An arginine flanked by two valines stands out on a strand of this target, a RICIN domain-containing protein from Actinoplanes. A 63-residue minibinder pairs a short strand of its own with that stretch and rests its first helix on the hydrophobic surface alongside. Every verdict on binding here comes from a prediction, with structures and outcomes alike computed rather than measured.

Target: MLRRALVSLLAVLVFLPTAQAQAAPAVIAAPAVLAAPAAPAALGEVVVPAVAGPVDLVGLDFQVINAGSKWCLTSELTELPCARSDPYKWRFRPVDVTGQVELLSVKTGRCLGMPGGTRQAGARAGLEPCGAVQSRRWQLRDSVGETAKVVNSLTGQCLQIASGVAVQDSCAGTGGARRWTVRVLSMPIPGLM

Starting binder: MKDFDLTREMVDDILNLIYFLENGLYDDFLKYAEKLKEKYSKQPEFYEAKYSYFMPVYKKLKQ

The two are predicted to dock like this:
């Protein structure tokens, strides 16, 4: 018990002091976003139709890859060998400065969550309309290299694969089924336009 | 340009750029993008996957 707590502390120490997992949210919690989302840091640029450029950056697609299987989470909330079509694509939408994100399915336009806010361990995840609902928000925690746990903001449980299906369950343990790699997909970038 | 598996730090950095752009915080976006250009200058695979995607927007905002 004490020695296992020390080993867990040593693993945490390796990541805490030098791993940016705990310190990385400092940028997400950055004071700059506290000033006001609508604050016109560049007043003239805000007055110029802001729709002219920056909003066209939407379209950074990600894959959410199970560390145990190396398979991609799909819009059917199953895992399959990764592919580049829309069912295999997700968008991470930051919703505040605390590191919470919405996981938006590119195929469906809906967000990953726990239906009805269920707290039952082993319950299947679902896709629901995106919005300010804690059961549809997630956080990356306990990172190790290119893997992390994906933790539900309402329930505190971890996204996992059980028998090929996405569920929430305990974050305890060392299994790869509860750990995920986030892959950013490249897109051709037109020249300057 | 190639797909890239991300560390937590890389995910957080991308999310901050997205947050700044979606909220119209363009000065913050520019300052942060400059920091990231230096931070990842020796990781060409990540730099190409990330900054080449943001570079057209970055250049437009600096005009």
């Amino acid at each position: 018990m004490l020695r296992r707590a020390l080993v867990s502390l040593l693993a945490v120490l390796v990541f805490l002091p030098t791993a940016q997992a705990q310190a990385a949210p400092a940028v997400i919690a950055a004071p700059a976003v506290l000033a006001a989302p609508a604050a016109p840091a560049a007043l003239g640029e805000v007055v110029v139709p802001a729709v002219a450029g920056p909003v066209d950056l939407v379209g950074l697609d990600f894959q959410v890859i199970n560390a145990g299987s190396k398979w991609c989470l799909t819009s059917e909330l199953t895992e399959l060998p990764c592919a580049r079509s829309d069912p295999y694509k997700w968008r991470f939408r930051p919703v505040d400065v605390t590191g919470q994100v919405e996981l938006l399915s590119v195929k469906t336009g809906r967000c990953l969550g726990m239906p009805g806010g269920t707290r039952q361990a082993g319950a299947r995840a679902g896709l629901e309309p995106c919005g300010a609902v804690q059961s549809r928000r997630w956080q990356l925690r306990d990172s190790v290299g290119e893997t992390a746990k994906v933790v539900n903001s309402l329930t505190g449980q971890c996204l996992q694969i059980a028998s090929g299906v996405a569920v929430q369950d305990s974050c305890a343990g060392t299994g790869g089924a509860r750990r995920w790699t986030v892959r950013v997909l490249s897109m051709p970038i037109p020249g300057l336009m | 340009m190639k797909d890239f598996d991300l560390t937590r730090e890389m995910v957080d950095d991308i999310l901050n750029l997205i947050y700044f752009l979606e909220n119209g915080l363009y000065d913050d976006f520019l300052k942060y993008a400059e920091k990231l250009k230096e931070k990842y200058s020796k990781q060409p695979e990540f730099y190409e996957a990330k900054y080449s995607y943001f570079m057209p927007v970055y250049k437009k905002l600096k005009q």

Each design is made from, and compared with, the best binder so far, called the template. Substitutions are always in the binder.

Leu6 to His is predicted to impair binding. The leucine, in the loop after the binder's strand, nestles against target Phe62, Val182 and Val184 and shares a backbone hydrogen bond with Val182. The variant cannot be placed reliably, but a polar imidazole is probably a poor match for this greasy patch.

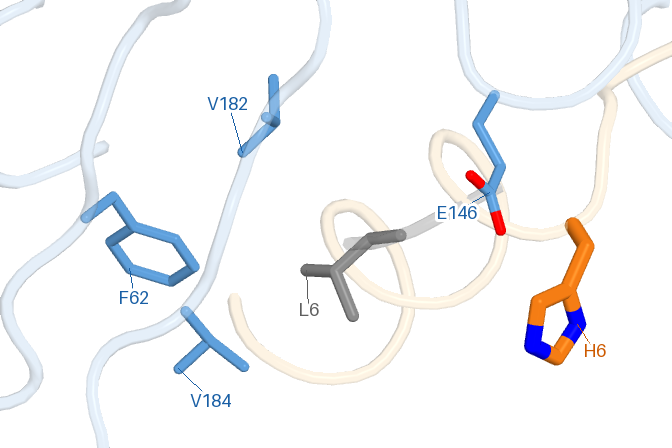
Leu6 to His, overlaid on the template's pose, with the old side chain gray, the new one orange, and target Phe62, Glu146, Val182 and Val184 blue. Each close-up shows one of several predicted models, with close polar atoms joined by dashes; the discussion ignores those that don't recur across predictions.

With Asp3 to Asn, the modelled interaction gets weaker. This strand aspartate forms a salt bridge with target Arg84, hydrogen bonds to target Ser186, and lies against target Arg183 and Leu185. Asparagine keeps the shape without the charge, which suggests that the salt bridge matters, although the new pose is uncertain.

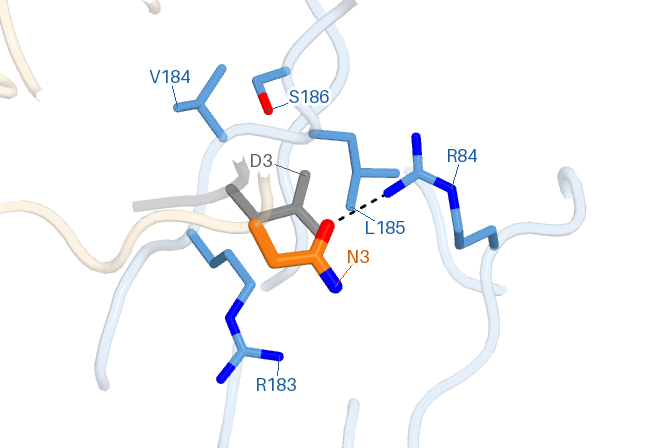
Asp3 to Asn, with target Arg84 and Arg183 through Ser186.

Asp5 to Glu is expected to hurt. Also on the binder's strand, Asp5 pairs with target Arg183 while sitting near the like charge of target Glu146. No dependable pose emerges, but an extra methylene could upset that balance of attraction and repulsion.

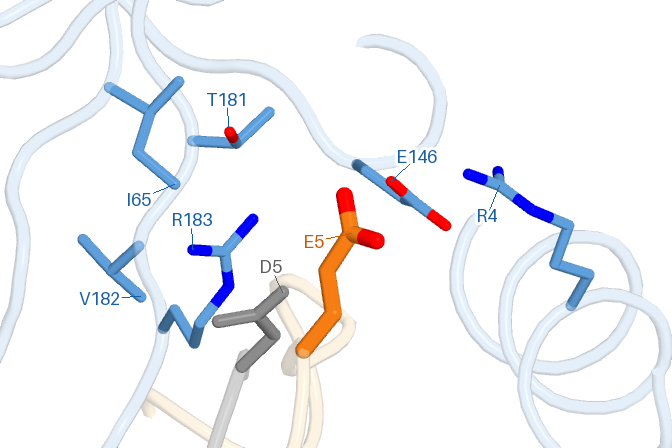
Asp5 to Glu, with target Glu146, Thr181 and Arg183.

Tyr19 to Glu with Asn23 to Ile is predicted to be very damaging. Both lie in the first helix, where Tyr19 leans on target Pro94 and Asn23 has no steady partner. Replacing a ring against proline with a carboxylate could be costly, but the substitutions are not separated and the complex is unresolved.

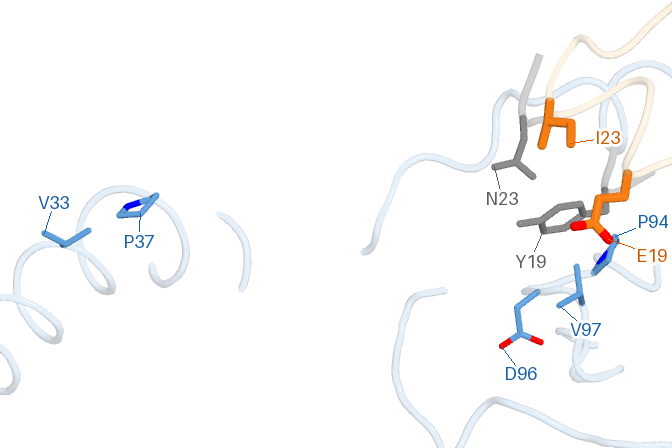
Tyr19 to Glu and Asn23 to Ile, with target Pro94, Asp96 and Val97.

Combining Asp3 to Phe and Tyr19 to Trp makes the modelled interaction much weaker. The first removes the charge that pairs with target Arg84, and the second enlarges the ring that meets target Pro94. Either could contribute, and no trustworthy pose tells them apart.

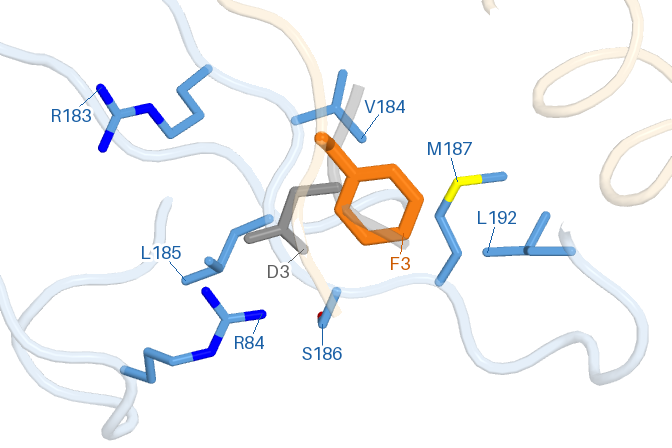
Asp3 to Phe, with target Arg84, Arg183, Leu185 and Ser186.

Leu6 to Ile, Glu9 to Ala and Leu15 to Glu together are expected to hurt badly. In the template's first helix, Leu15 sits among target Phe92, Pro94 and Val101, whereas Glu9 makes no lasting contact. Burying a charge at position 15 is probably unfavorable, and branching at position 6 might alter the fit, though the new contacts are unknown.

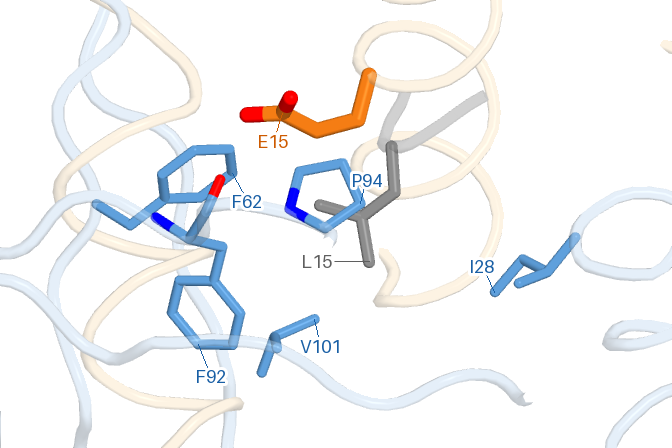
Leu15 to Glu, overlaid on the template's pose, with target Phe92, Pro94 and Val101.

A design with Val11 to Ile, Leu15 to Ala and Tyr19 to Glu is predicted to impair binding severely. These positions line one helix face, with Val11 against target Leu140 and Val182 and the other two meeting target Pro94. The design finds no settled placement, plausibly because this hydrophobic face gains bulk, a gap and a charge all at once.

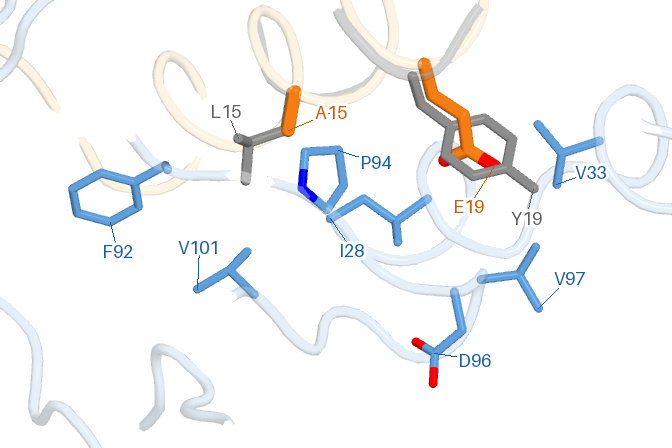
Leu15 to Ala and Tyr19 to Glu, overlaid on the template's pose, with target Phe92, Pro94, Asp96 and Val101.

Thr7 to Ile plus Ala49 to Gly greatly weakens the modelled interaction. Loop residue Thr7 only grazes target Gly145 and Glu146, and Ala49, in the third helix, just reaches target Val184. Such light contacts do not explain the result, and the new pose is unreliable. Glycine may destabilize the helix.

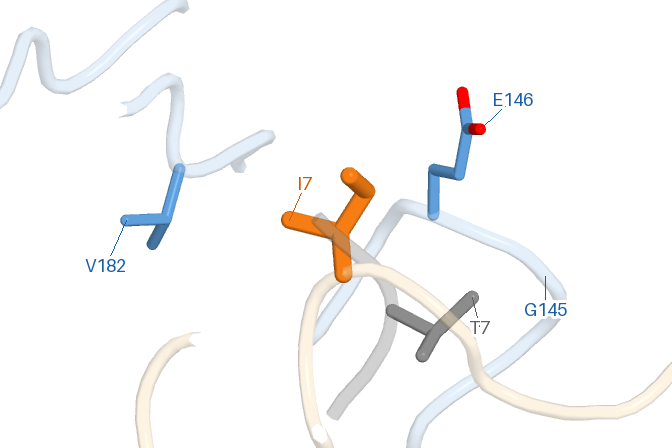
Thr7 to Ile, overlaid on the template's pose, with target Gly145, Glu146 and Val182.

Arg8 to Tyr, Glu9 to Phe and Asn23 to Asp are jointly predicted to be damaging. Of these first-helix residues, only Arg8 steadily engages the target, hydrogen bonding to its Leu140 backbone and resting against its Ser143. The variant's placement is in doubt, and the loss cannot be assigned to any one substitution.

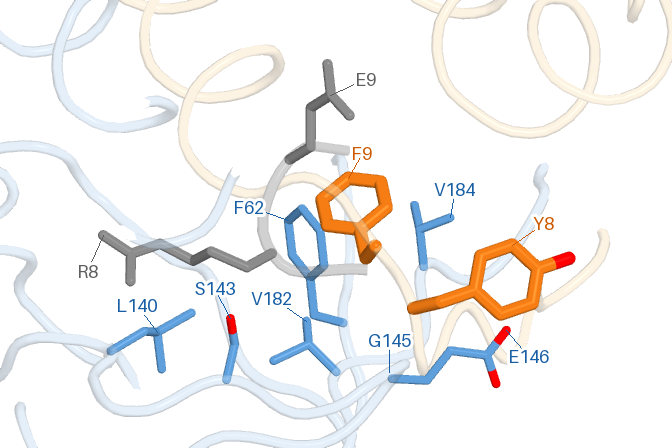
Arg8 to Tyr and Glu9 to Phe, overlaid on the template's pose, with target Leu140, Ser143 and Glu146.

Asp5 to Gln with Leu6 to Met is expected to hurt greatly. Glutamine cannot keep the salt bridge to target Arg183, and flexible methionine may fit target Phe62, Val182 and Val184 less snugly than leucine. No credible pose is found, and either substitution or both could be responsible.

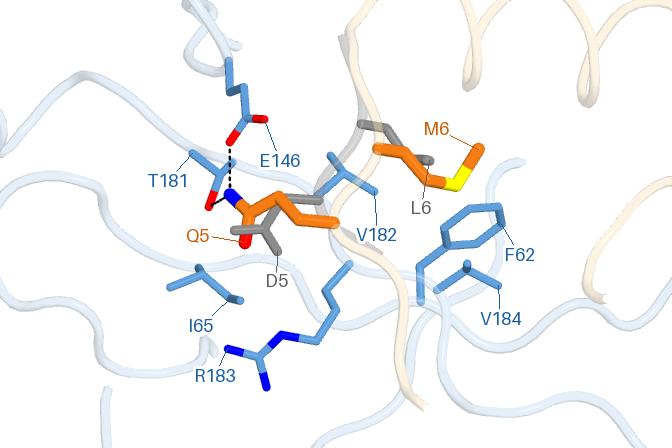
Asp5 to Gln and Leu6 to Met, with target Phe62, Glu146 and Thr181 through Val184.

Leu25 to Phe is predicted to be tolerated, with no real change. The loop leucine has no regular partner, and although the pose shifts, phenylalanine merely brushes target Ala39. The starting binder remains the template.

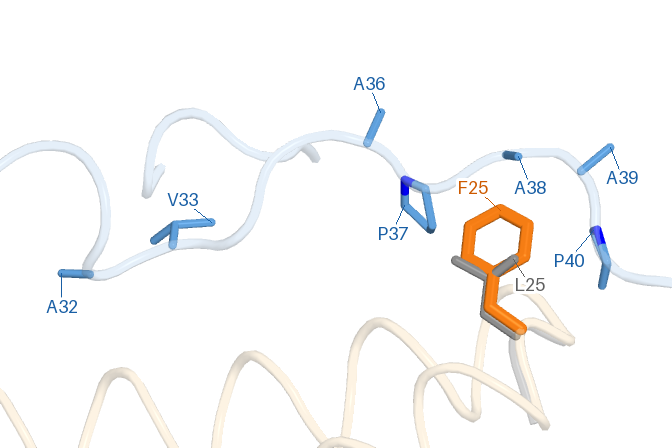
Leu25 to Phe, with target Ala36 through Pro40.

Ala49 to Ser is predicted to improve binding greatly. Serine gives up alanine's faint touch on target Val184 and finds no steady partner, so its own contacts do not explain the gain. The binder shifts, bringing its Phe4, Ile14 and Leu21 against target Val184, Phe62 and Val58 respectively, while its Tyr53 loses a hydrogen bond to the target Leu57 backbone. The benefit may come from this broader hydrophobic fit. The design becomes the template.

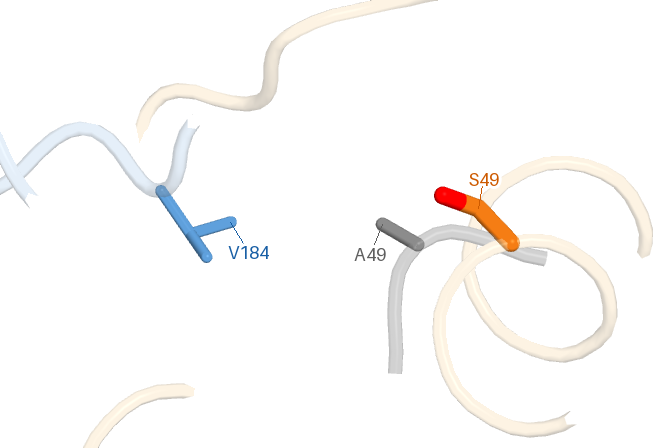
Ala49 to Ser, with target Val184.

After Val57 to Ala, the modelled interaction gets weaker. This third-helix valine lightly touches target Leu57 and Val58. Alanine settles against target Leu57 in a shifted pose, but binder Ile18 and Phe54 both come away from target Val58, which may account for the loss.

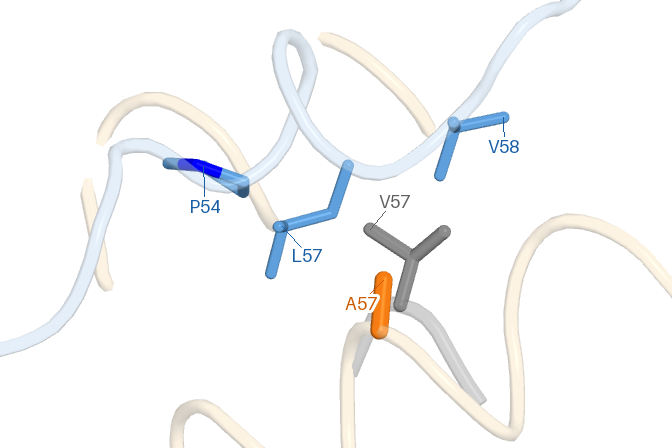
Val57 to Ala, with the template overlaid on the new pose beside target Pro54, Leu57 and Val58.

Phe4 to Trp with Asp28 to Glu is expected to help. On the binder's strand, tryptophan keeps both the backbone hydrogen bond and the side-chain contact with target Val184. Position 28, in the second helix, has no stable target contact before or after. The larger ring may cover the valine better, but the unchanged contacts do not settle which substitution matters. Both enter the template.

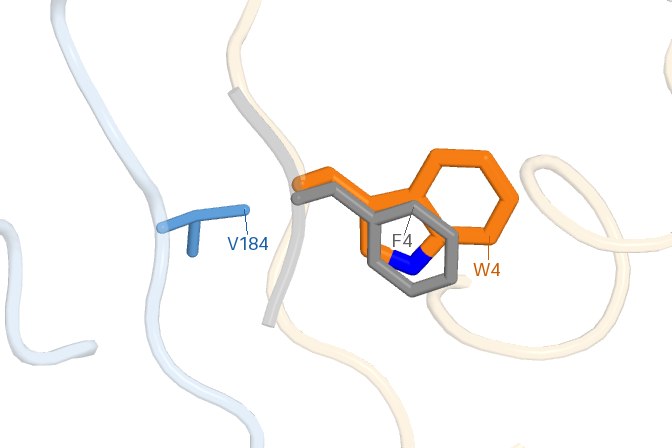
Phe4 to Trp, with target Val184.

Phe54 to Leu is predicted to impair binding. The third-helix phenylalanine spans target Val58 and Leu60, whereas leucine reaches only Leu60. Binder Lys50 gains a contact with target Val184, apparently too little to make up for the ring's lost reach.

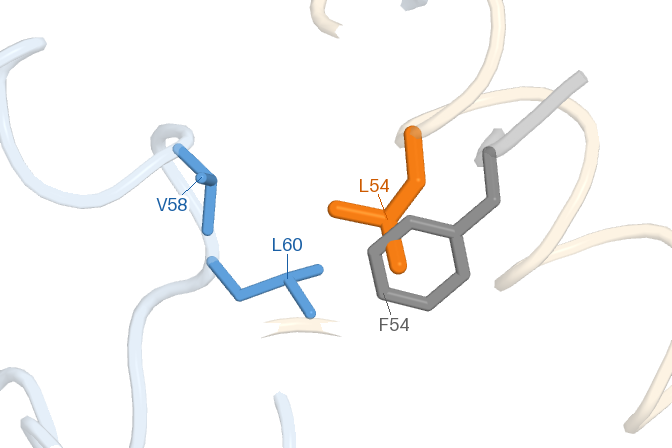
Phe54 to Leu, with target Val58 and Leu60.

Asp5 to Asn, Lys50 to Met and Tyr53 to Lys together are predicted to be advantageous. Asn5 trades the salt bridge with target Arg183 for a hydrogen bond and removes the like charge beside target Glu146. In the third helix, position 50 moves its glancing contact from target Val184 to Met187. Tyr53 hydrogen bonds to the target Gly59 backbone and meets target Leu60 and Ile189, while Lys53 bonds to the target Val58 backbone and lies along target Leu60, Met187 and Pro188.

Elsewhere, binder Lys2 gains a backbone hydrogen bond with target Met187, and binder Trp4 and Val11 reach target Met187 and Phe92 respectively. Binder Ile18 and Leu21 leave target Val58, and binder Pro56 leaves target Ile189. Closer engagement around target Met187 may outweigh these losses, though no single substitution can take the credit. All three join the template.

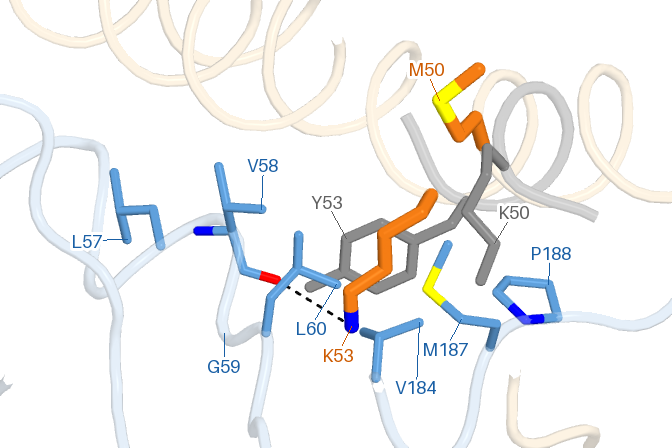
Tyr53 to Lys and Lys50 to Met, with target Val58, Gly59, Leu60, Val184, Met187 and Pro188.

Trp4 to Phe with Arg8 to Gly leaves predicted binding about the same. Phenylalanine retains the contacts with target Val184 and Met187. Glycine loses arginine's hold on target Leu140 and only skims target Ser143 and Gly145, while binder Asn5 comes against target Glu146. Neither large side chain seems essential here, although opposing effects could cancel. The template is kept.

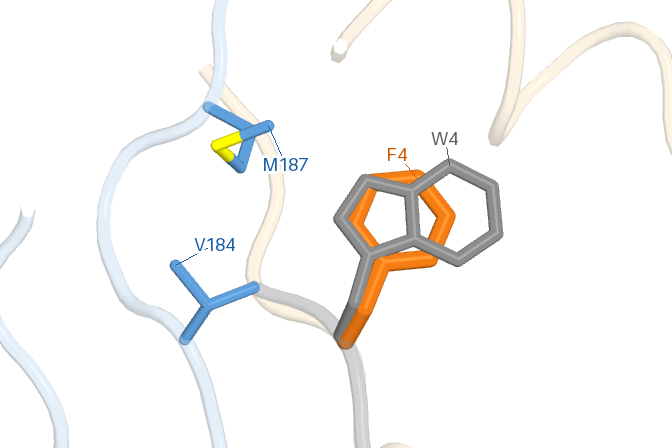
Trp4 to Phe, with target Val184 and Met187.

The best design overall carries Phe4 to Trp, Asp5 to Asn, Asp28 to Glu, Ala49 to Ser, Lys50 to Met and Tyr53 to Lys. It is predicted to bind far better than the starting binder, and its interface is modelled with confidence.

Final binder: MKDWNLTREMVDDILNLIYFLENGLYDEFLKYAEKLKEKYSKQPEFYESMYSKFMPVYKKLKQ

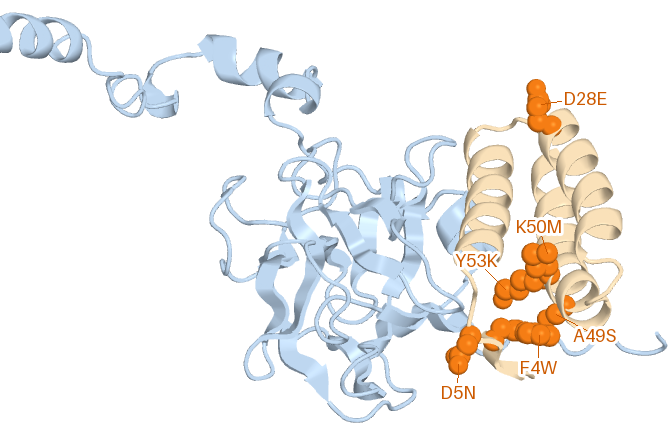
The final complex, with the target pale blue, the binder pale orange, and side chains that differ from the start as orange spheres.

For this target, the predictions favor a binder that pairs its backbone with target Val182 through Met187. Along that binder segment they prefer aspartate at position 3 for target Arg84, an aromatic ring at 4 over target Val184, and leucine at 6 against target Phe62 and the two valines. Position 5 suits a short polar side chain facing target Arg183, since designs with the longer glutamate or glutamine fare worse.

On the binder's first helix, the predictions favor a hydrophobic face of Val11, Leu15 and Tyr19 across target Leu140, Phe92 and Pro94. On the third, they favor keeping the bulk of Phe54 and Val57 against target Leu57, Val58 and Leu60. Serine at binder position 49 is the clearest single predicted gain, and in the final model it and Lys53 hydrogen bond to the target backbone at Pro188 and Val58 respectively. Binder position 25, and possibly 8, looks more forgiving. The predictions argue against removing the charge at 3, placing a polar ring at 6, or shrinking 54 or 57, and, on the evidence of combined substitutions only, against carboxylates at 15 and 19.